Client: The target is a Streptomyces peptidase, possibly one domain of it: MSVENESSQVQSLSGDAGPTFPTAPGYRVNVRSGPGTNYPIIDSIPAGGYVTIRCQCSGTTVSGPYGTTDLWDCVGNGRFVSDAYVHTGSDGYVAPHCG

The starting design is a 94-residue minibinder: GSKKKLERRRKRRLKRYVRRIMRRFRRRVRRLRRLMKLSKKELNDLEVFYKQFEDIIKQASGPNKAEYYEQDFENRAKASEELFKRLEKRAKSQ

Where do they meet?

Consultant: Binder helix 2 lies along the target loop from Thr61 to Thr68 and reaches target Thr37. Helix 3 faces target Tyr27, Arg28, Ile41 and Tyr85 in loops, and Asn30 and Arg32 in a strand. All structures and outcomes here are computed, and none has been confirmed by experiment. Each design is compared with the template, the best design so far.

Client: Binder Phe49 rests on target Ser63, Asp55 grazes target Thr37, and Arg76 sits near target Arg32. Does predicted binding survive F49H, D55F and R76Q intact?

Consultant: No, it is predicted to weaken greatly. The binder has no reliable placement, so there are no new contacts to interpret, and no single mutation can be blamed.

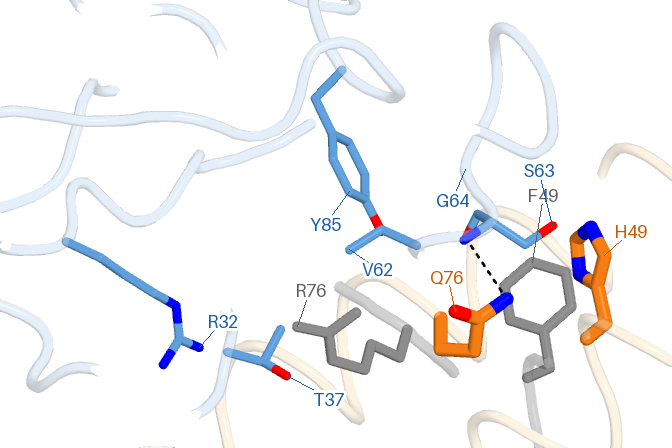
R76Q and F49H near target Arg32 and Ser63, with old side chains gray, new ones orange and target residues blue. Dashes in these pictures mark polar contacts in a single prediction; the text goes by what most predictions agree on, which may be fewer bonds.

Client: Binder Asp45 hydrogen-bonds to target Thr68 and, through its backbone, to target Ser63. Is D45A harmful or helpful to the complex?

Consultant: Very harmful on this template, the prediction says. No dependable arrangement emerges. Alanine cannot make the side-chain bond, which may matter in this particular sequence.

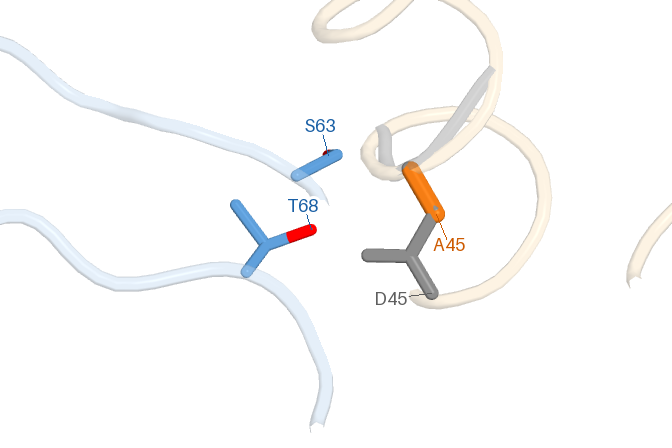
D45A laid onto the template's pose, beside target Ser63 and Thr68.

Client: Binder Val48 nestles against target Thr61, Val62, Ser63 and Thr68, Phe49 against target Ser63, and Ala79 against target Tyr27 and Gly64. Does the V48S, F49T, A79H variant show enhanced affinity?

Consultant: No, predicted affinity is sharply diminished, and the pose is uncertain. Smaller polar residues may lose packing at 48 and 49, while histidine may crowd the space around 79.

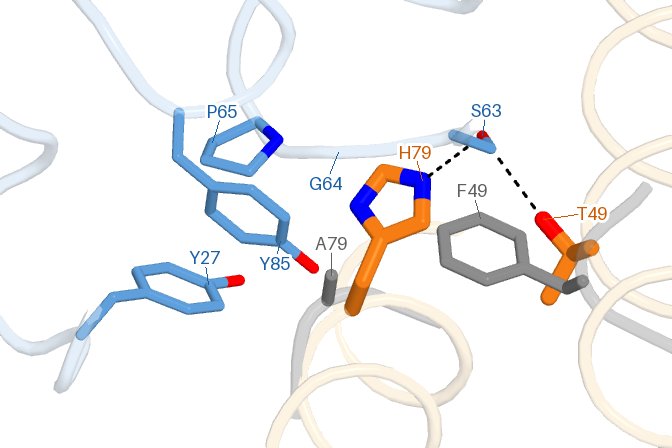
A79H and F49T with target Tyr27, Ser63 and Gly64.

Client: Binder Gln52 touches target Val62 and Ser63, hydrogen-bonding to the latter's backbone. Would Q52Y be considered affinity-maturing?

Consultant: No, it erodes predicted affinity. The binder's position becomes unclear, but a rigid ring probably cannot reproduce flexible glutamine's bond to the loop.

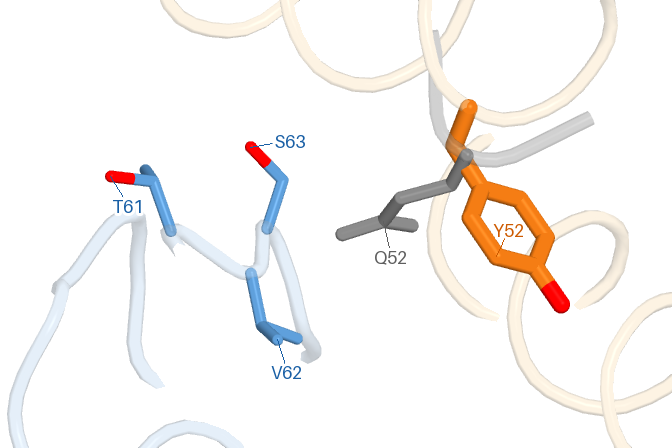
Q52Y with target Thr61, Val62 and Ser63.

Client: Binder Tyr68 leans on target Ile41, Gln71 hydrogen-bonds to target Arg28 and Asn30, and Asp72 bonds to target Asn30 and forms a salt bridge with target Arg32. How would you describe the impact of Y68H, Q71W and D72Y?

Consultant: Strongly negative, most likely, with no trustworthy complex predicted. Two bulky aromatics replacing a polar network is a plausible cause, though the histidine could contribute.

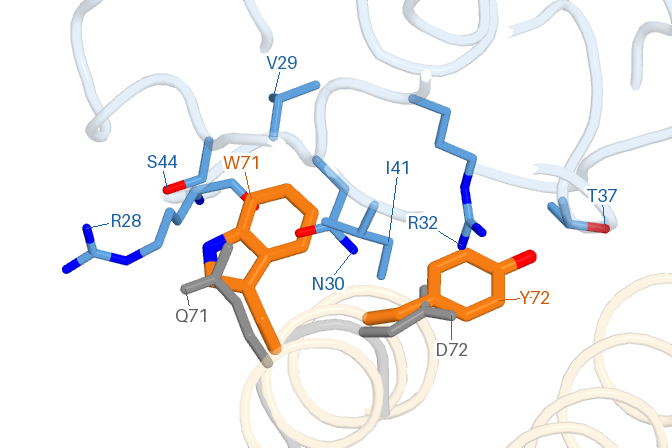
Q71W and D72Y laid onto the template's pose, near target Arg28, Asn30 and Arg32.

Client: Binder Lys15 has no lasting target contact, Asn64 brushes target Pro40 and Ile41, and Arg76 is close to target Arg32. Should K15R, N64S and R76T go into the affinity-maturation round?

Consultant: Yes, they seem to boost predicted binding greatly, and this becomes the template. Arg15 in helix 1 and Ser64 in a loop make no stable contact, while Thr76 just reaches target Tyr85. Relieving repulsion between two arginines is the likeliest reason, but no design isolates it. R76Q also removed that charge, so any benefit there was presumably outweighed.

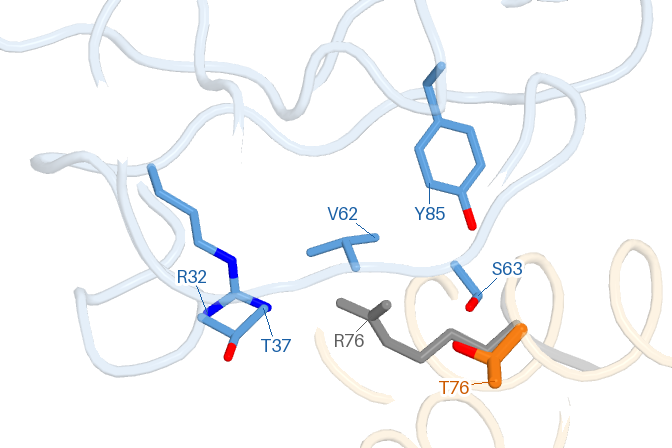
R76T with target Arg32 and Tyr85.

Client: Binder Gln59 hydrogen-bonds to the backbone of target Thr37. Does binding survive Q59E intact?

Consultant: Yes, predicted binding is about the same, and the template stays. Glu59 forms a salt bridge with target Arg32 instead, apparently an even trade.

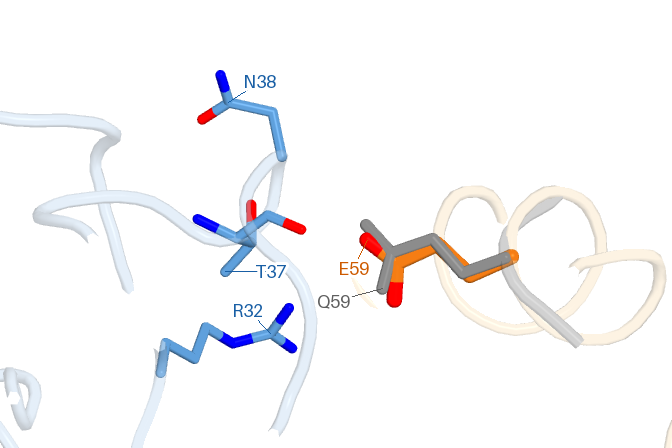
Q59E with target Arg32, Thr37 and Asn38.

Client: Binder Asp45 bonds to target Ser63 and Thr68, and Asp55 skims target Thr37. Binder Asn75 lies against target Tyr27 and Tyr85 and bonds to the backbone of target Arg28. Are D45L, D55V and N75E harmful or helpful?

Consultant: Very harmful in the prediction, which yields no settled pose. Glutamate is longer than asparagine and lacks its hydrogen-bond donor, which might explain part of the loss.

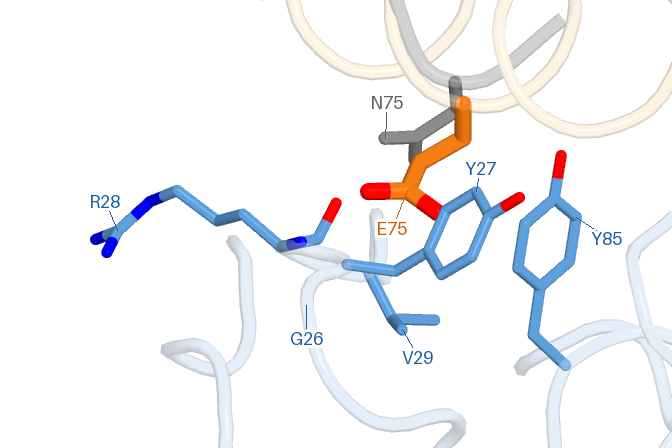
N75E laid onto the template's pose, among target Tyr27, Arg28 and Tyr85.

Client: Binder Val48 fits against the target's Thr61 loop and Tyr68 against target Ile41. Binder Ala79 contacts target Tyr27 and Gly64, with a backbone bond to the tyrosine. Do V48A, Y68Q and A79T enhance affinity?

Consultant: No, computed affinity is much diminished. Ala48 hardly reaches target Thr61 and Ser63. Gln68 still meets target Ile41, and Thr79 bonds to target Tyr27 while touching target Gly64 and Pro65. Losing valine's branched surface is the most visible cost, though it may not be the only one.

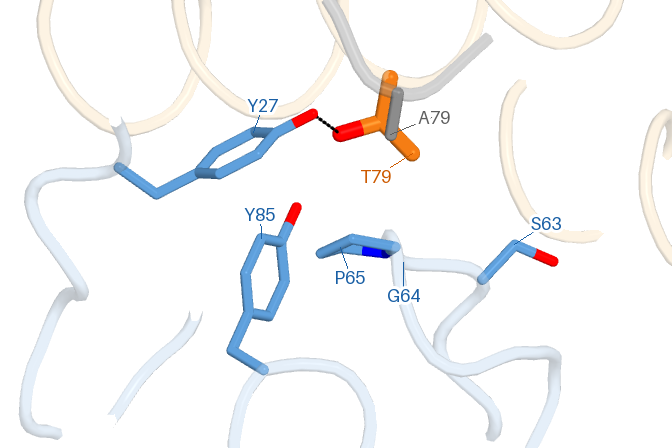
A79T with target Tyr27, Gly64 and Pro65.

Client: Binder Asp45 and Phe49 both contact target Ser63, while Lys78 lies along target Tyr27 and bonds to the backbone of target Gly26. Would D45E, F49K and K78E mature affinity?

Consultant: No, they severely erode expected affinity and leave the placement unresolved. Glutamate cannot donate lysine's hydrogen bond, and a charge at 49 may pack less well than a ring, but these effects cannot be separated.

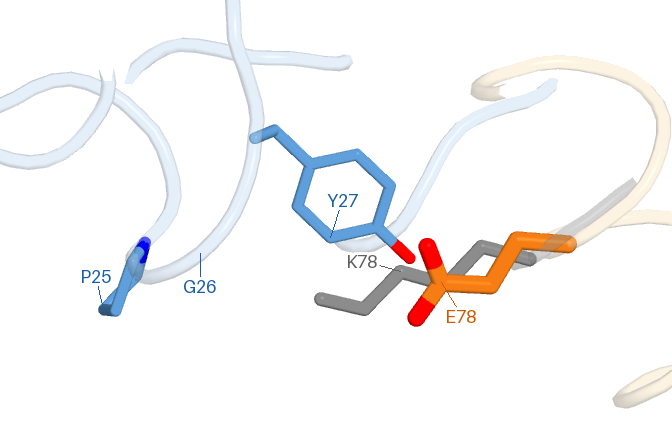
K78E with target Pro25, Gly26 and Tyr27.

Client: Returning to binder Gln59 and its bond to target Thr37, what impact does Q59L have on binding?

Consultant: Negligible, the prediction suggests, so glutamine stays. Leu59 has no persistent contact. Elsewhere, binder Phe49 gains target Gly64 and binder Tyr68 loses target Ile41. Together with Q59E, this suggests the glutamine's bond is dispensable.

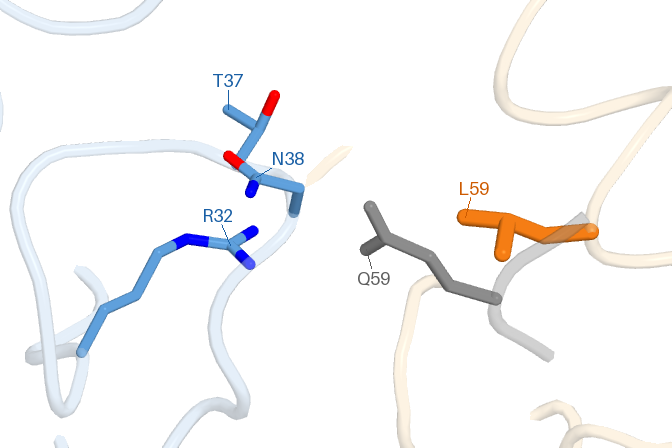
Q59L with target Arg32, Thr37 and Asn38.

Client: Binder Asp45 and Val48 both meet target Ser63 and Thr68, and Asn75 meets target Tyr27, Arg28 and Tyr85. Should D45N, V48T and N75F go forward?

Consultant: No, they seem to undermine predicted binding badly, leaving no credible pose. Threonine adds a hydroxyl at a packing position, and phenylalanine replaces a hydrogen-bonding amide with bulk. Either could hurt.

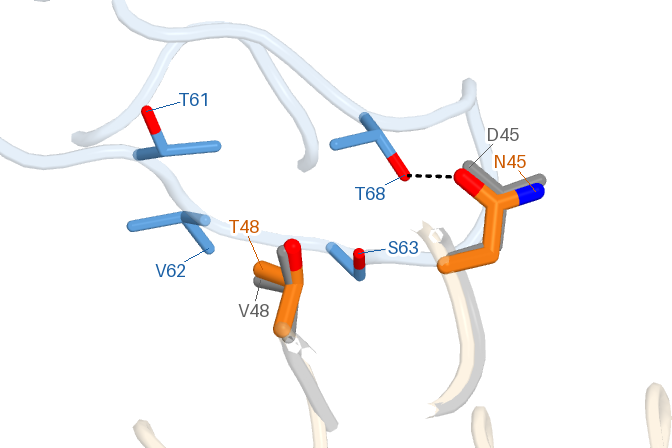
V48T and D45N with target Thr61, Val62, Ser63 and Thr68.

Client: Binder Phe49 touches target Ser63, Ser64 has no regular partner, and Asp72 pairs with target Asn30 and Arg32. Does binding survive F49K, S64I and D72N intact?

Consultant: No, modelled binding weakens drastically, and the geometry is too uncertain to read. Neutral asparagine cannot keep the salt bridge, but F49K has now appeared in two poor designs and is also suspect.

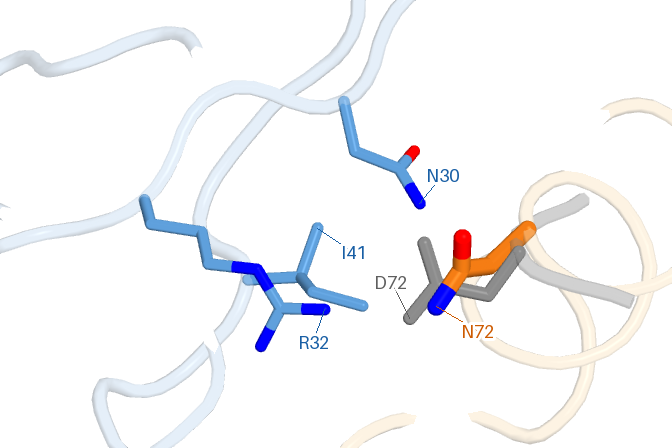
D72N laid onto the template's pose, near target Asn30, Arg32 and Ile41.

Client: Binder Tyr68 contacts target Ile41, Asp72 contacts target Asn30 and Arg32, and Asn75 bonds to target Arg28. Are Y68H, D72N and N75R harmful or helpful?

Consultant: They are predicted to be very harmful, with no clear binding arrangement. Removing an acid and adding arginine makes helix 3 more positive, which probably suits a surface bearing two arginines poorly.

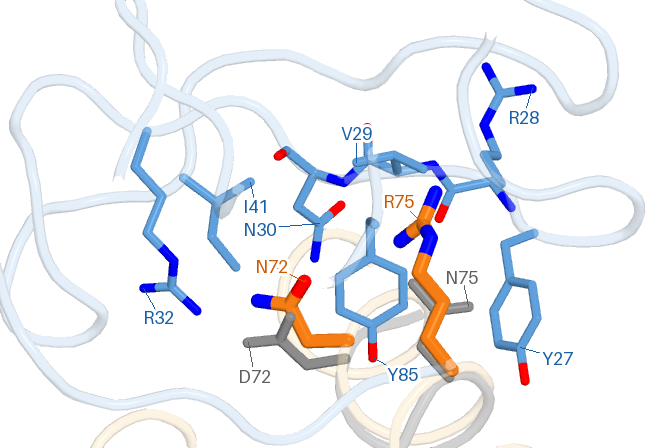
N75R and D72N laid onto the template's pose, near target Tyr27, Arg28 and Arg32.

Client: In the current template, binder Asp45 still bonds to target Ser63 and Thr68. Does D45A show enhanced affinity here?

Consultant: Yes, predicted affinity is enhanced, and this becomes the template. Ala45 keeps the backbone bond to target Ser63, while binder Asp72 gains contact with target Ile41 and loses its bond to target Asn30. The same mutation badly hurt the starting design, and the contacts do not explain the reversal. Perhaps the three mutations adopted since make the aspartate's side-chain bond unnecessary.

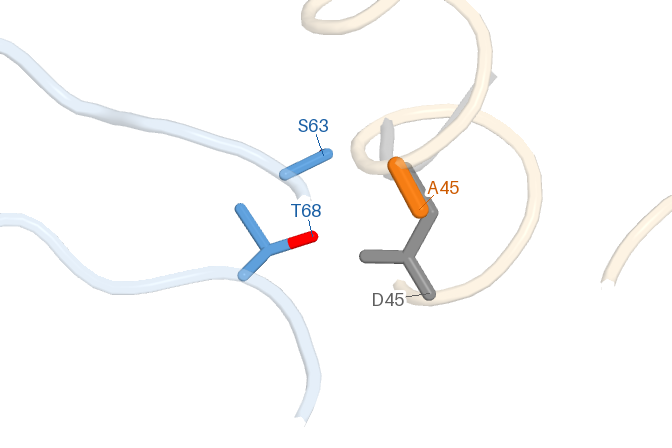
D45A with target Ser63 and Thr68.

Client: Binder Ala60, in helix 2, has no consistent target contact. Would A60M count as affinity-maturing?

Consultant: No, predicted affinity stays flat, so alanine remains. Methionine finds no partner either, so its extra hydrophobic surface probably goes unused.

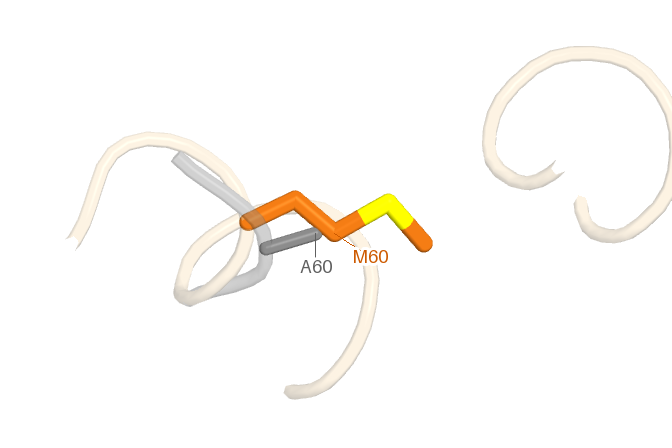
A60M, with no target residue close enough to draw.

Client: Binder Lys5, in helix 1, also lacks a lasting contact. How would you describe the impact of K5R?

Consultant: Most likely negligible for predicted binding, and the template is unchanged. Arginine keeps the charge and likewise stays off the target.

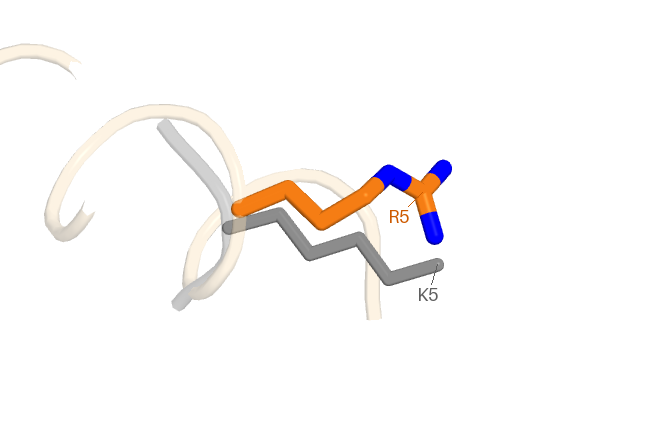
K5R, with no target residue within drawing range.

Client: Binder Ile21, in the same helix, does not engage the target. Should I21Y go into the maturation round?

Consultant: It is optional, since predicted binding seems unaffected, and it is not carried forward. Tyr21 makes no stable contact. Binder Asp55 gains a hydrogen bond to target Thr37 and Gln59 meets target Asn38, without evident benefit.

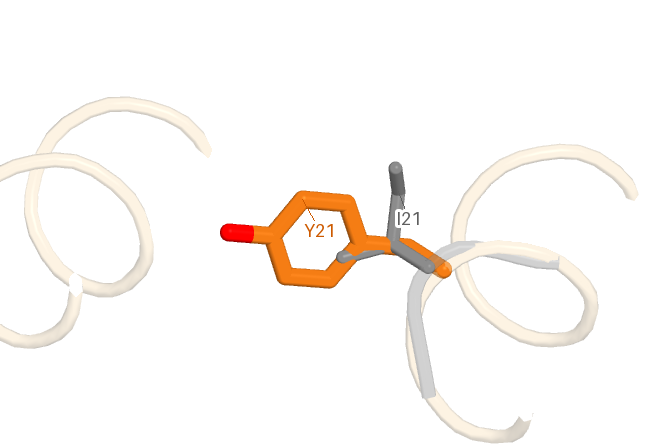
I21Y, with no target residue near enough to show.

Client: Which design is best overall?

Consultant: The one carrying K15R, D45A, N64S and R76T, which has a confidently modelled interface and is predicted to bind far better than the start: GSKKKLERRRKRRLRRYVRRIMRRFRRRVRRLRRLMKLSKKELNALEVFYKQFEDIIKQASGPSKAEYYEQDFENTAKASEELFKRLEKRAKSQ

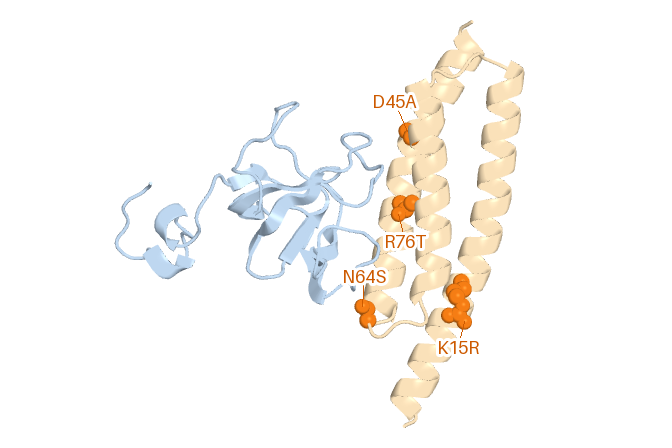
The whole final complex, with the target pale blue, the binder pale orange and side chains that differ from the start as orange spheres.

Client: What does this target want from a binder?

Consultant: On helix 2, the predictions favor branched, nonpolar Val48, aromatic Phe49 and hydrogen-bonding Gln52 against the target loop around Ser63. Position 45 bonds through its backbone, and alanine is favored there only with the other three mutations present.

On helix 3, they favor aromatic Tyr68 on target Ile41, Gln71 on target Arg28 and acidic Asp72 opposite target Arg32, with a small neutral residue at 76. Around target Tyr27, they favor the amide of Asn75, the long hydrogen-bond donor Lys78 and small Ala79. Most of these preferences are inferred from combined mutations, so they are tentative individually.

They argue against positive charge near target Arg32, smaller or more polar residues at 48 and 49, and bulky rings in place of the polar contacts at 52, 71, 72 and 75. Binder positions 5, 21, 59 and 60 tolerate the mutations tried, with no predicted gain.